# Mutating an antibody Fv against a Moraxella phage tail assembly chaperone

Target, a phage tail assembly chaperone protein from Moraxella cuniculi DSM 21768 (possibly one domain of it): MSKFTRDTLLKAIAKPAKPKQVTVGDQSFYIRKISVKEQSELAKLNDGKDADVFQGVANLALVGLSDEDGNQLLTTDDLDAVLQMPVEMLFGLADQINHFNGFNKTVETAEKN

Starting Fv: VH: DVQLQESGPSLVKPSQTLSLTCSVTGDTRNIYIWSWIRKFPGNRLEYMGYVLLRDLTYYNPSLKSRISITRDTSKNQYYLDLNSVTTEDTATYYCANYFGDYWGQGTLVTVSA VL: DIVLTQSPATLSVTPGNSVSLSCRASQSRKDKLHWYQQKSHESPRLLIKYVSELESGIPSRFRGRGRGTRFRLSINSVETEDFGMYFCQQTSGYSYTFGGGTKLEIK

Backbone model:
Amino acid sequence: MSKFTRDTLLKAIAKPAKPKQVTVGDQSFYIRKISVKEQSELAKLNDGKDADVFQGVANLALVGLSDEDGNQLLTTDDLDAVLQMPVEMLFGLADQINHFNGFNKTVETAEKN
Amino acid sequence: DVQLQESGPSLVKPSQTLSLTCSVTGDTRNIYIWSWIRKFPGNRLEYMGYVLLRDLTYYNPSLKSRISITRDTSKNQYYLDLNSVTTEDTATYYCANYFGDYWGQGTLVTVSA
Amino acid sequence: DIVLTQSPATLSVTPGNSVSLSCRASQSRKDKLHWYQQKSHESPRLLIKYVSELESGIPSRFRGRGRGTRFRLSINSVETEDFGMYFCQQTSGYSYTFGGGTKLEIK
């Protein structure tokens, strides 16, 4: 059993989680674990008055797509490019990211619960 | 084209669970959001909730403690369970896709002692 | 939560005349406002998506317009098949709502 010191804890939490390789259609992607900070940022993106479920799915892909080292691959500047993906590919990616991160109940709802 | 058909009981007693099935046929490749909507006597429509992706749900706040929407993708079916019904749940229940491009024909459910 | 208020509740019109139905949102909507028609004993039918995009197969006498909190559905030269209920719907965010409806009936 590893000993928890301040240094070992800080090193562990600074290291990106291992990404998962997934296939959607005939394309391969890496997907990543989303941090508490990133989940908070995702909630802000989804709370805009012009947001809808399609933008919510796209925002999930922006945050959850990874390079092979687990780093976030895209930024909010890439939203328009993500929204131009084939719908089946975008929703397939979002499904994989959602399940990898355990978001299968509700990604976000501002109204309650 | 896509066709949706509701099935289930037409009469339910107060305090019981109302359970409905939506059976979906046709080309559903571009339909990702699966909804339940009801129409009360007096012509008021209420959006009850939806399931998208595999199992991500949103529920109308007025129903959140009583409602469950689930999918069986292998059967092309999705389901509504509404617990603890009262006579105020008497309505025509529809399954529909997100934008209402396709609706089932509706099924009247009466809640009566 | 978002409230959609439709007015009038009932609108009586002689066929051949034009009408305009109102939908007011409690908060500003950009373009996620849609219109449905429901005739007696039928399922609702989508008429217009995104404020002004006419659905395939819907007659051009139907027109949607609006922005912010105020939206309208116009029917130019009402025909006898147009009588029934009309609902607006908003799909901003995750909480989808319908307006209370306007009944279009023969005068």
């Amino acid at each position: 059993m590893s000993k928890f010191t301040r240094d070992t804890l800080l090193k562990a939490i600074a290291k990106p989680a291992k990404p998962k390789q997934v296939t959607v259609g005939d394309q391969s992607f890496y997907i990543r674990k989303i941090s508490v900070k990133e989940q908070s940022e995702l909630a802000k993106l989804n709370d805009g008055k012009d947001a809808d479920v399609f933008q919510g799915v796209a925002n999930l892909a922006l945050v959850g797509l990874s390079d092979e080292d687990g780093n976030q691959l895209l930024t909010t500047d890439d939203l328009d490019a993500v929204l131009q993906m084939p719908v089946e590919m975008l929703f397939g990616l979002a499904d994989q990211i959602n399940h990898f991160n355990g978001f299968n109940k509700t990604v976000e709802t501002a109204e309650k619960n | 084209d896509v066709q949706l058909q509701e099935s289930g009981p037409s009469l339910v007693k107060p305090s019981q669970t109302l359970s409905l099935t939506c059976s979906v046929t046709g080309d559903t490749r571009n339909i990702y959001i699966w909804s339940w909507i009801r129409k009360f006597p007096g012509n008021r429509l209420e959006y009850m909730g939806y399931v998208l992706l595999r199992d991500l749900t949103y529920y109308n706040p007025s129903l959140k403690s009583r409602i469950s929407i689930t999918r069986d993708t292998s059967k092309n079916q999705y389901y509504l369970d509404l617990n603890s019904v009262t006579t105020e749940d008497t309505a025509t229940y529809y399954c529909a896709n997100y934008f209402g491009d396709y609706w089932g024909q509706g099924t009247l459910v009466t809640v009566s002692a | 939560d978002i409230v959609l208020t439709q007015s009038p509740a009932t609108l009586s019109v002689t066929p051949g005349n034009s009408v305009s139905l109102s939908c007011r949102a409690s908060q500003s909507r950009k373009d996620k406002l849609h219109w449905y028609q429901q005739k007696s004993h039928e399922s609702p039918r989508l008429l217009i998506k995104y404020v002004s995009e006419l659905e395939s197969g819907i007659p051009s006498r139907f027109r949607g317009r609006g922005r912010g909190t105020r939206f309208r559905l116009s029917i130019n030269s009402v025909e006898t098949e147009d009588f029934g209920m009309y609902f607006c719907q908003q799909t901003s965010g995750y909480s989808y709502t319908f307006g209370g409806g306007t009944k279009l009936e023969i005068k």

Binder residues carry H: or L: for the heavy or light chain, and target residues have no prefix. Numbering runs sequentially along each chain and follows no antibody scheme.

The site centres on a hydrophobic helical surface that includes Val53, Phe54, Val87 and Phe91, bordered by Asp95 and His99. The heavy chain covers this surface, with H:Tyr98 and H:Phe99 against Phe54, and reaches a loop at Lys105 and Val107. The light chain meets an acidic loop running from Asp50 to Asp52.

All structures and outcomes here come from a structural model and are plausible predictions that no experiment has checked.

## H:Y32M + H:L52Y + L:S92G + L:S95A

In the starting design, H:Tyr32 rests on Val87, Glu88 and Phe91, while H:Leu52 only grazes Val53 and Val57. L:Ser92 brushes Lys49 and Ala51, and L:Ser95 hydrogen-bonds to Glu111.

This candidate is predicted to outbind the starting design and becomes the best design so far. The pose shifts: H:Tyr52 packs against Val53 and Val57, H:Tyr50 reaches Val53, and H:Met32 keeps Glu88 and Phe91. L:Gly92 stays marginal, L:Ala95 lets go of Glu111, and the contacts of H:Leu56 with Val107 and L:Tyr94 with Asn46 lapse. Better aromatic cover of the valines may outweigh these losses, though no mutation is isolated. All four carry forward.

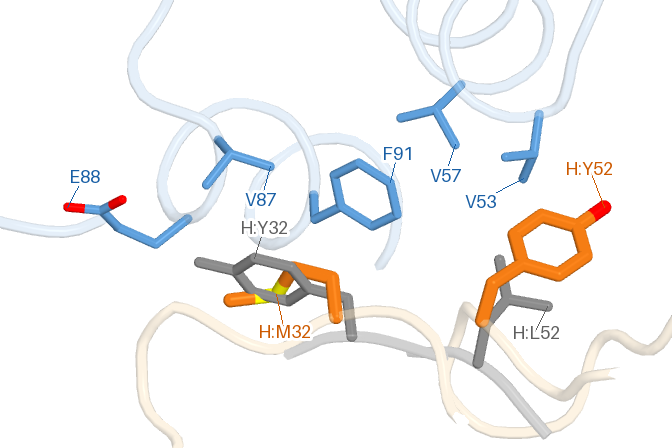
H:Y32M and H:L52Y near Val53, Val57 and Phe91, with old side chains in gray, new ones in orange and target residues in blue. Only one of the repeated predictions is pictured each time, with dashes for its possible hydrogen bonds; the discussion ignores those that don't recur across predictions.

## H:Y50W + L:T91P

H:Tyr50 lies against Val53, and L:Thr91 just reaches Asp52.

With these mutations, predicted binding comes out far weaker than for the best design so far. The model cannot place the binder reliably. Tryptophan may crowd Val53, or proline may distort CDR-L3.

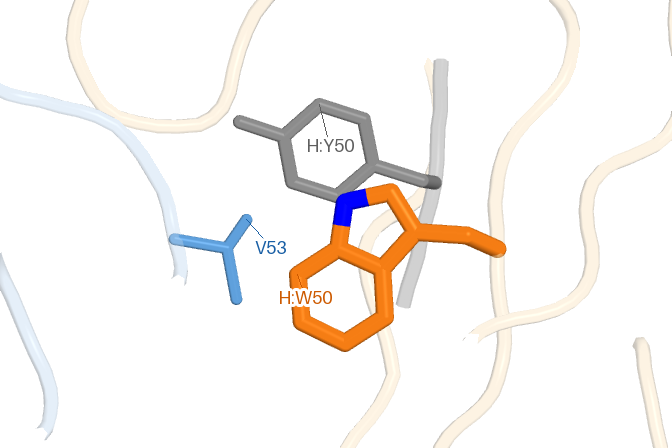
H:Y50W beside Val53.

## L:S28F + L:R29W

Both positions sit at the rim in CDR-L1. L:Ser28 grazes Lys49, and L:Arg29 grazes Lys49 and Asp50.

Think of this pair as a large downgrade to predicted binding. No dependable pose emerges. Such faint original contacts explain little, though two bulky aromatics may suit this charged edge poorly.

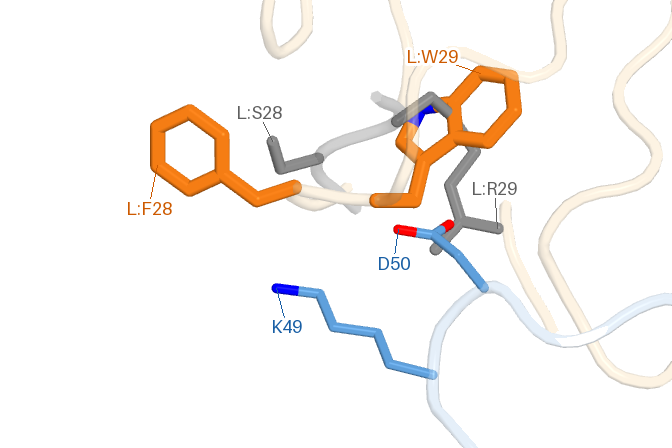
L:S28F and L:R29W near Lys49 and Asp50, laid onto the earlier design's pose.

## H:I33T + H:D55L

H:Ile33 touches Val53, Phe54 and Phe91 at the centre of the site, and H:Asp55 sits against Asn104.

The binder with this pair is predicted to fall far short of the best design so far, and its placement is uncertain. Threonine brings a hydroxyl into a greasy patch, while leucine brings hydrocarbon to a polar loop. Either mismatch could be responsible.

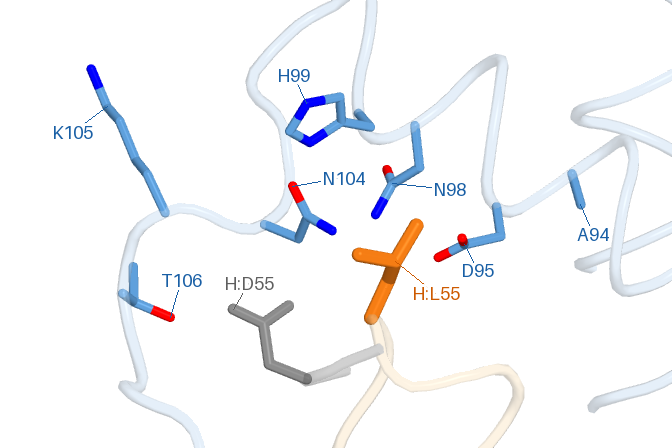
H:D55L near Asn104, Lys105 and Thr106, laid onto the earlier design's pose.

## H:Y52H + L:R29K + L:Y94F

H:Tyr52 covers Val53 and Val57, and L:Arg29 remains peripheral. L:Tyr94 packs against Asp52 and Val53 and hydrogen-bonds to the Asp52 backbone.

With these three mutations, modelled binding comes out much weaker, with no convincing arrangement of the complex. Histidine is smaller and more polar than tyrosine and probably covers the valines less well. Phenylalanine lacks a hydroxyl for hydrogen bonding, which may add to the cost.

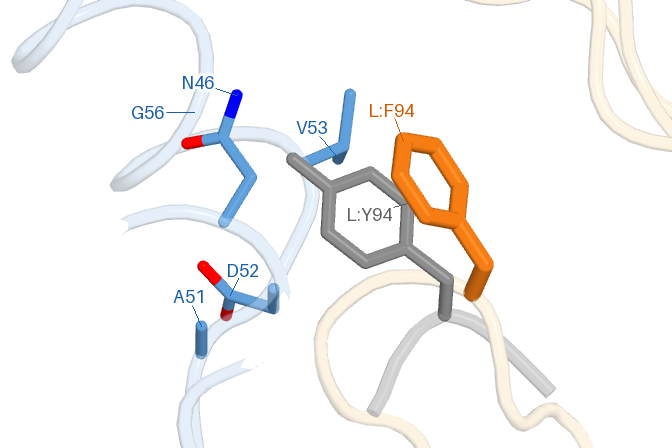
L:Y94F near Asp52 and Val53, laid onto the earlier design's pose.

## H:I33L + H:Y52E

H:Ile33 and H:Tyr52 share Val53, with the isoleucine also touching Phe54 and Phe91 and the tyrosine touching Val57.

Think of this combination as a severe downgrade to expected binding. The pose is unresolved. Burying a glutamate against valines is the likelier problem, so the result says little about leucine at H:33.

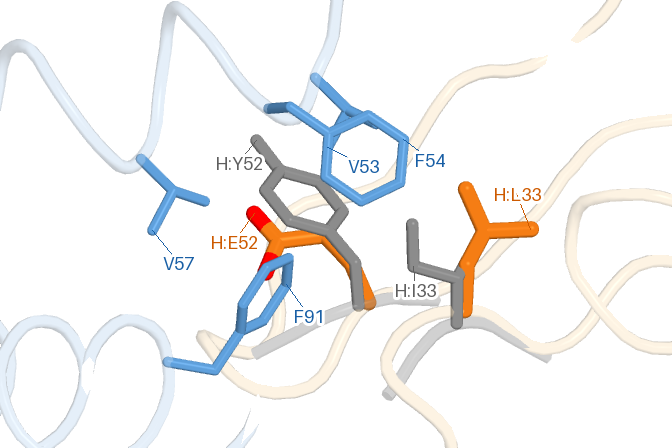
H:I33L and H:Y52E among Val53, Phe54, Val57 and Phe91, laid onto the earlier design's pose.

## H:N30S + H:R54Y

H:Asn30 lightly touches Val87 and Glu88. H:Arg54 forms a salt bridge with Asp95, and both packs against and hydrogen-bonds to His99.

This candidate is predicted to underperform the best design so far, and the model is unsure where it sits. Tyrosine cannot supply the positive charge that pairs with Asp95, which plausibly matters more than the change at H:30.

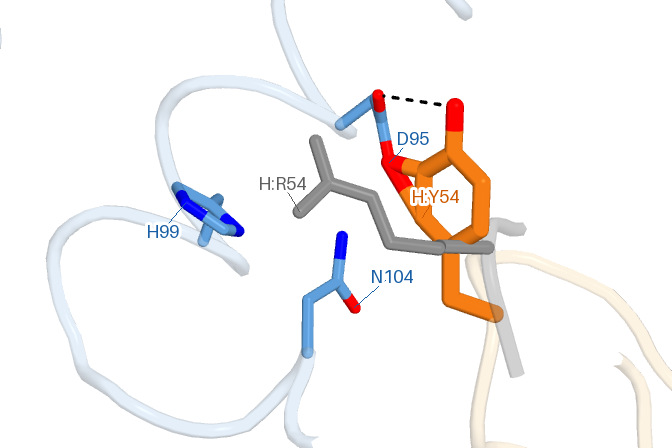
H:R54Y near Asp95, His99 and Asn104.

## H:M32Y + H:Y52L + H:D55G + L:G92S

Three of these mutations restore starting residues. H:Met32 contacts Glu88 and Phe91, H:Tyr52 contacts Val53 and Val57, and L:Gly92 skims Ala51. The fourth removes the H:Asp55 side chain from beside Asn104.

With this set, computed binding comes out far weaker than for the best design so far, and no trustworthy pose is found. The reversions probably undo the earlier gain, and glycine may also loosen CDR-H2.

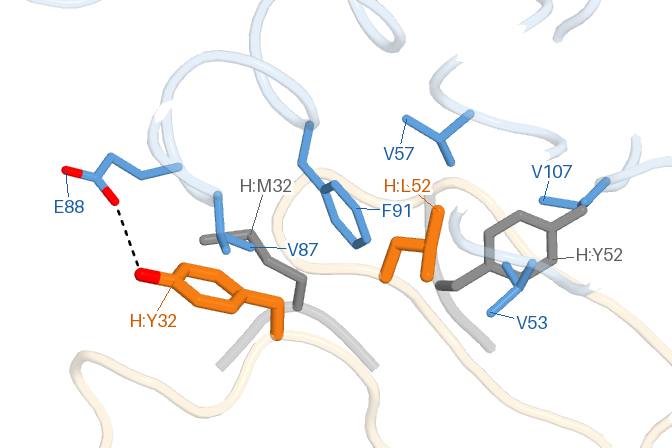
H:M32Y and H:Y52L near Val53, Val57, Val87 and Phe91.

## L:R29S + L:G93N

L:Arg29 has only glancing contact with Lys49 and Asp50. L:Gly93 makes a backbone-to-backbone hydrogen bond with Ala51.

Think of these mutations as a major downgrade to predicted binding. The binder has no well-defined position. A side chain at L:93 may obstruct the close backbone approach, and losing arginine removes a positive charge near an acidic loop.

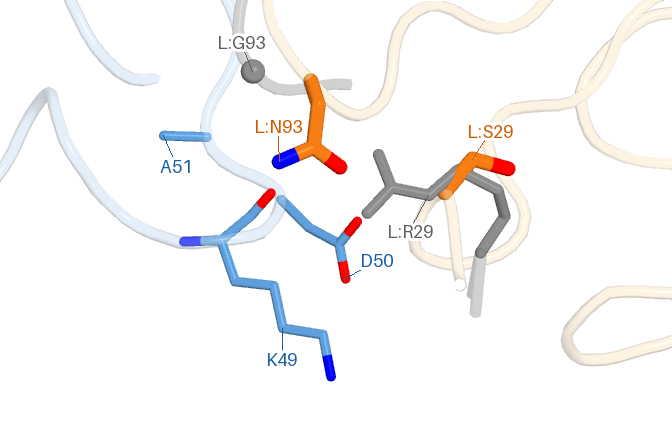
L:G93N and L:R29S near Lys49, Asp50 and Ala51, laid onto the earlier design's pose.

## L:G92L + L:Y96T

Both CDR-L3 residues are marginal: L:Gly92 skims Ala51, and L:Tyr96 skims Asp52 and Val53.

The binder with this pair is predicted to outbind the best design so far and takes its place. L:Leu92 packs against Asp50, while L:Thr96 has no lasting target contact. The pose shifts, giving L:Lys30 a salt bridge with Asp50 and bringing H:Asn30 onto Val87, while L:Lys32 loses its hold on Asp50 and Asp52. Leucine's added surface may help, as may the room freed at L:96.

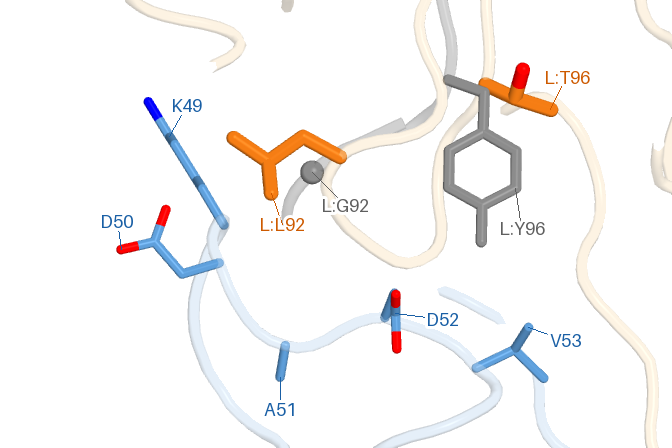
L:G92L and L:Y96T along the stretch from Lys49 to Val53.

## H:L53A + H:R54I + H:L56P + L:L92I

H:Leu53 lies on Phe91, Ala94 and Asp95, and H:Arg54 engages Asp95 and His99. H:Leu56 grazes Asn98, and L:Leu92 rests on Asp50.

With these four mutations, predicted binding comes out far weaker, and the model settles on no reliable complex. The set trims a hydrophobic contact, removes a salt bridge and constrains CDR-H2 with proline. Any of these could contribute.

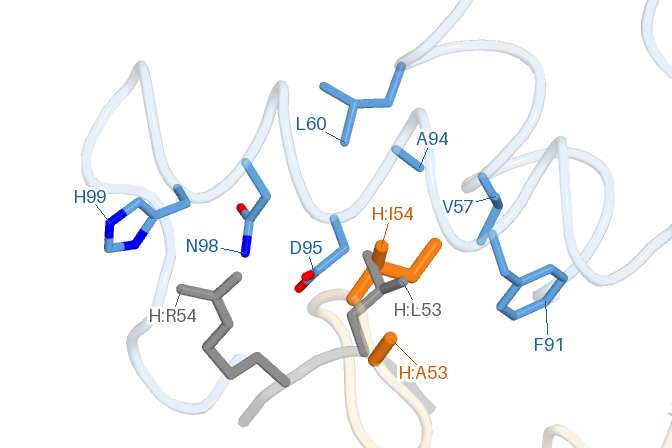
H:R54I and H:L53A near Phe91, Ala94, Asp95 and His99, laid onto the earlier design's pose.

## H:L53F + H:L56M + L:K30S

H:Leu53 again starts on Phe91, Ala94 and Asp95, with H:Leu56 just reaching Asn98. L:Lys30 holds its salt bridge to Asp50.

Think of this trio as an upgrade to predicted binding, and all three carry forward. H:Phe53 keeps leucine's contacts and adds Val57 and Asn98, while H:Met56 extends to Asn104 and Lys105. L:Ser30 hydrogen-bonds to Asp50, and L:Lys32 takes over from L:Tyr94 in packing against Asp52. The larger ring and the longer, flexible methionine probably fill space that the leucines leave open. The salt bridge appears dispensable in this combination.

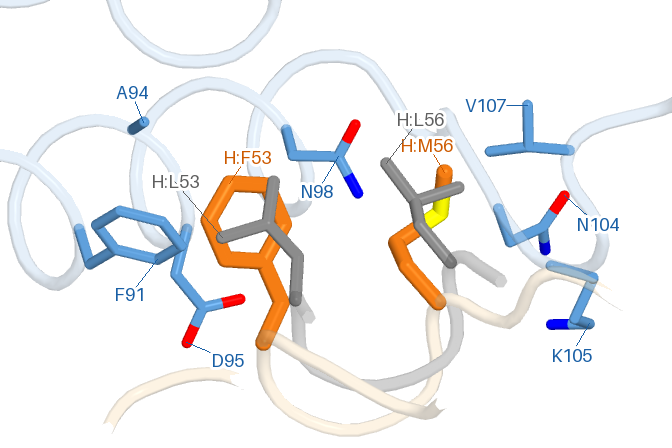
H:L53F and H:L56M near Phe91, Asp95, Asn98, Asn104 and Lys105.

## H:M32Y + H:T57D

H:Met32 sits on Glu88 and Phe91. H:Thr57 pairs its backbone with those of Lys105 and Val107, with further hydrogen bonds to the Lys105 backbone and to Thr106.

This candidate is predicted to underperform the best design so far. H:Tyr32 contacts Phe54, Val87 and Phe91, while H:Asp57 trades the hydrogen-bond network for a salt bridge with Lys105. As the pose shifts, H:Met56 reaches Gly56 and Val57, and L:Lys32 forms a salt bridge with Asp52. However, H:Ile33 leaves Phe54, H:Tyr52 leaves Val53 and H:Phe53 leaves Val57. The new charge pairs apparently do not repay the lost backbone pairing and central packing.

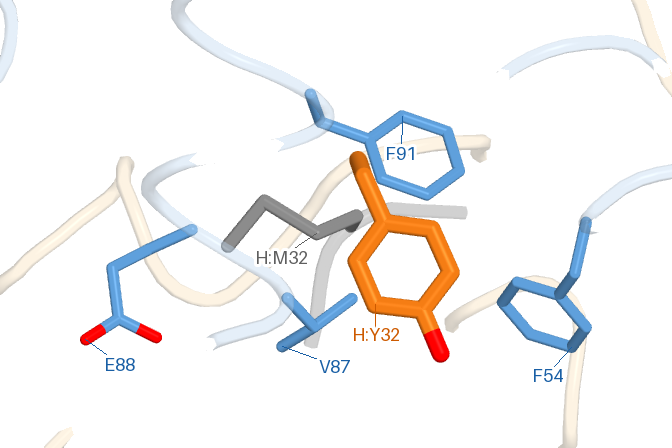
H:M32Y near Phe54, Val87, Glu88 and Phe91.

## H:D55E + H:Y98N + L:L92K + L:G93I

H:Asp55 now forms a salt bridge with Lys105, and H:Tyr98 packs against Val53 and Phe54. L:Leu92 touches Asp50, and L:Gly93 bonds to the Ala51 backbone.

With this set, expected binding comes out far weaker, and the pose cannot be trusted. Asparagine gives up aromatic cover of the hydrophobic centre, and branched isoleucine may block the approach to Ala51. Both are plausible causes, but neither is isolated.

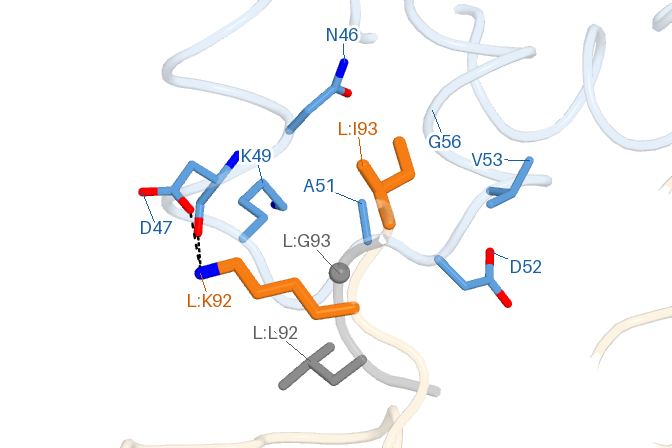
L:G93I and L:L92K near Lys49, Ala51, Asp52 and Val53.

## H:Y59F + L:T96A

H:Tyr59 brushes Thr106 and Thr109, and L:Thr96 has no persistent contact with the target.

Think of this pair as an upgrade to modelled binding, making it the best design so far. H:Phe59 packs against Thr106, while L:Ala96 remains out of contact. Losing the hydroxyl may let the ring settle closer. The contacts do not explain any contribution from alanine.

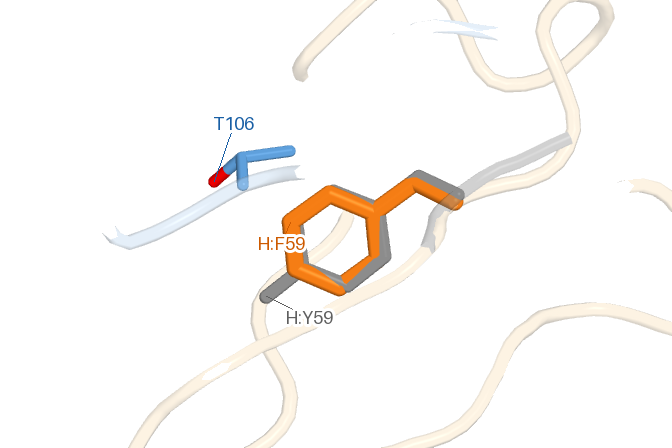
H:Y59F beside Thr106.

## L:S30G + L:Y94W

L:Ser30 hydrogen-bonds to Asp50, and L:Tyr94 lies against Val53 and Val107.

The binder with this pair is predicted to roughly match the best design so far, and neither mutation is kept. L:Trp94 holds Val53 and reaches Asn46 and Gly56 in place of Val107. L:Gly30 loses the hydrogen bond, and H:Tyr52 comes off Val53. Gains and losses may simply cancel.

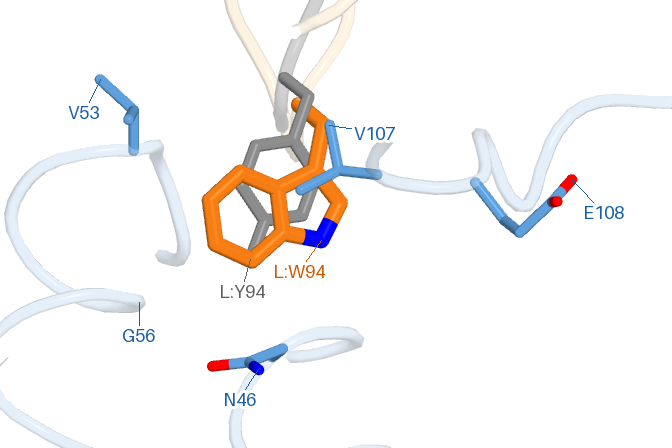
L:Y94W near Asn46, Val53, Gly56 and Val107.

## The resulting design and what the target wants

The best design overall is the candidate that introduces H:Y59F + L:T96A: VH: DVQLQESGPSLVKPSQTLSLTCSVTGDTRNIMIWSWIRKFPGNRLEYMGYVYFRDMTYFNPSLKSRISITRDTSKNQYYLDLNSVTTEDTATYYCANYFGDYWGQGTLVTVSA VL: DIVLTQSPATLSVTPGNSVSLSCRASQSRSDKLHWYQQKSHESPRLLIKYVSELESGIPSRFRGRGRGTRFRLSINSVETEDFGMYFCQQTLGYAATFGGGTKLEIK

Relative to the start, it carries H:Y32M + H:L52Y + H:L53F + H:L56M + H:Y59F + L:K30S + L:S92L + L:S95A + L:Y96A. It is predicted to bind far better, and its interface is modelled with confidence.

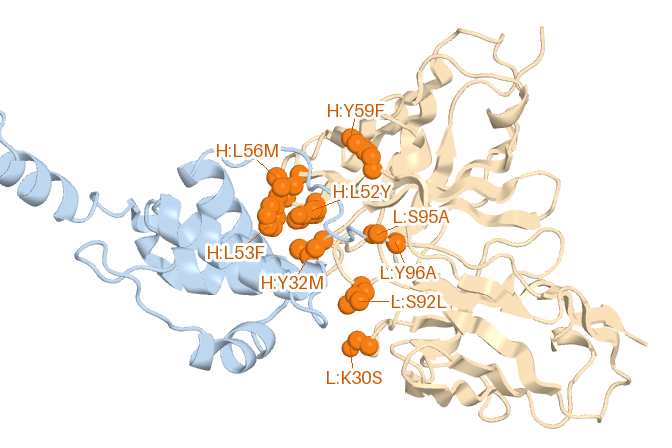
The whole final complex, with the target in pale blue, the binder in pale orange and side chains that differ from the start as orange spheres.

Because every candidate combines mutations, preferences at single positions remain inferences. The predictions favor close hydrophobic cover of Val53, Phe54, Val57 and Phe91, supplied by H:Met32, H:Ile33 and aromatic rings at H:52, H:53, H:98 and H:99.

Around that centre, they favor specific polar partners: H:Arg54 for Asp95, H:Asp55 for Lys105, and H:Thr57 for backbone pairing with Lys105 and Val107. H:Met56 and H:Phe59 add packing along the same target loop. At the acidic loop, they favor L:Leu92 and a hydrogen-bond donor such as L:Ser30 beside Asp50, with glycine at L:93 to approach Ala51. An aromatic at L:94 covers Val53, while L:95 and L:96 can be small.

The predictions weigh against small polar or charged replacements in the hydrophobic centre, side chains at L:93, prolines at H:56 or L:91, and bulky aromatics at L:28 and L:29. They also discourage giving up backbone pairing and central packing for extra salt bridges.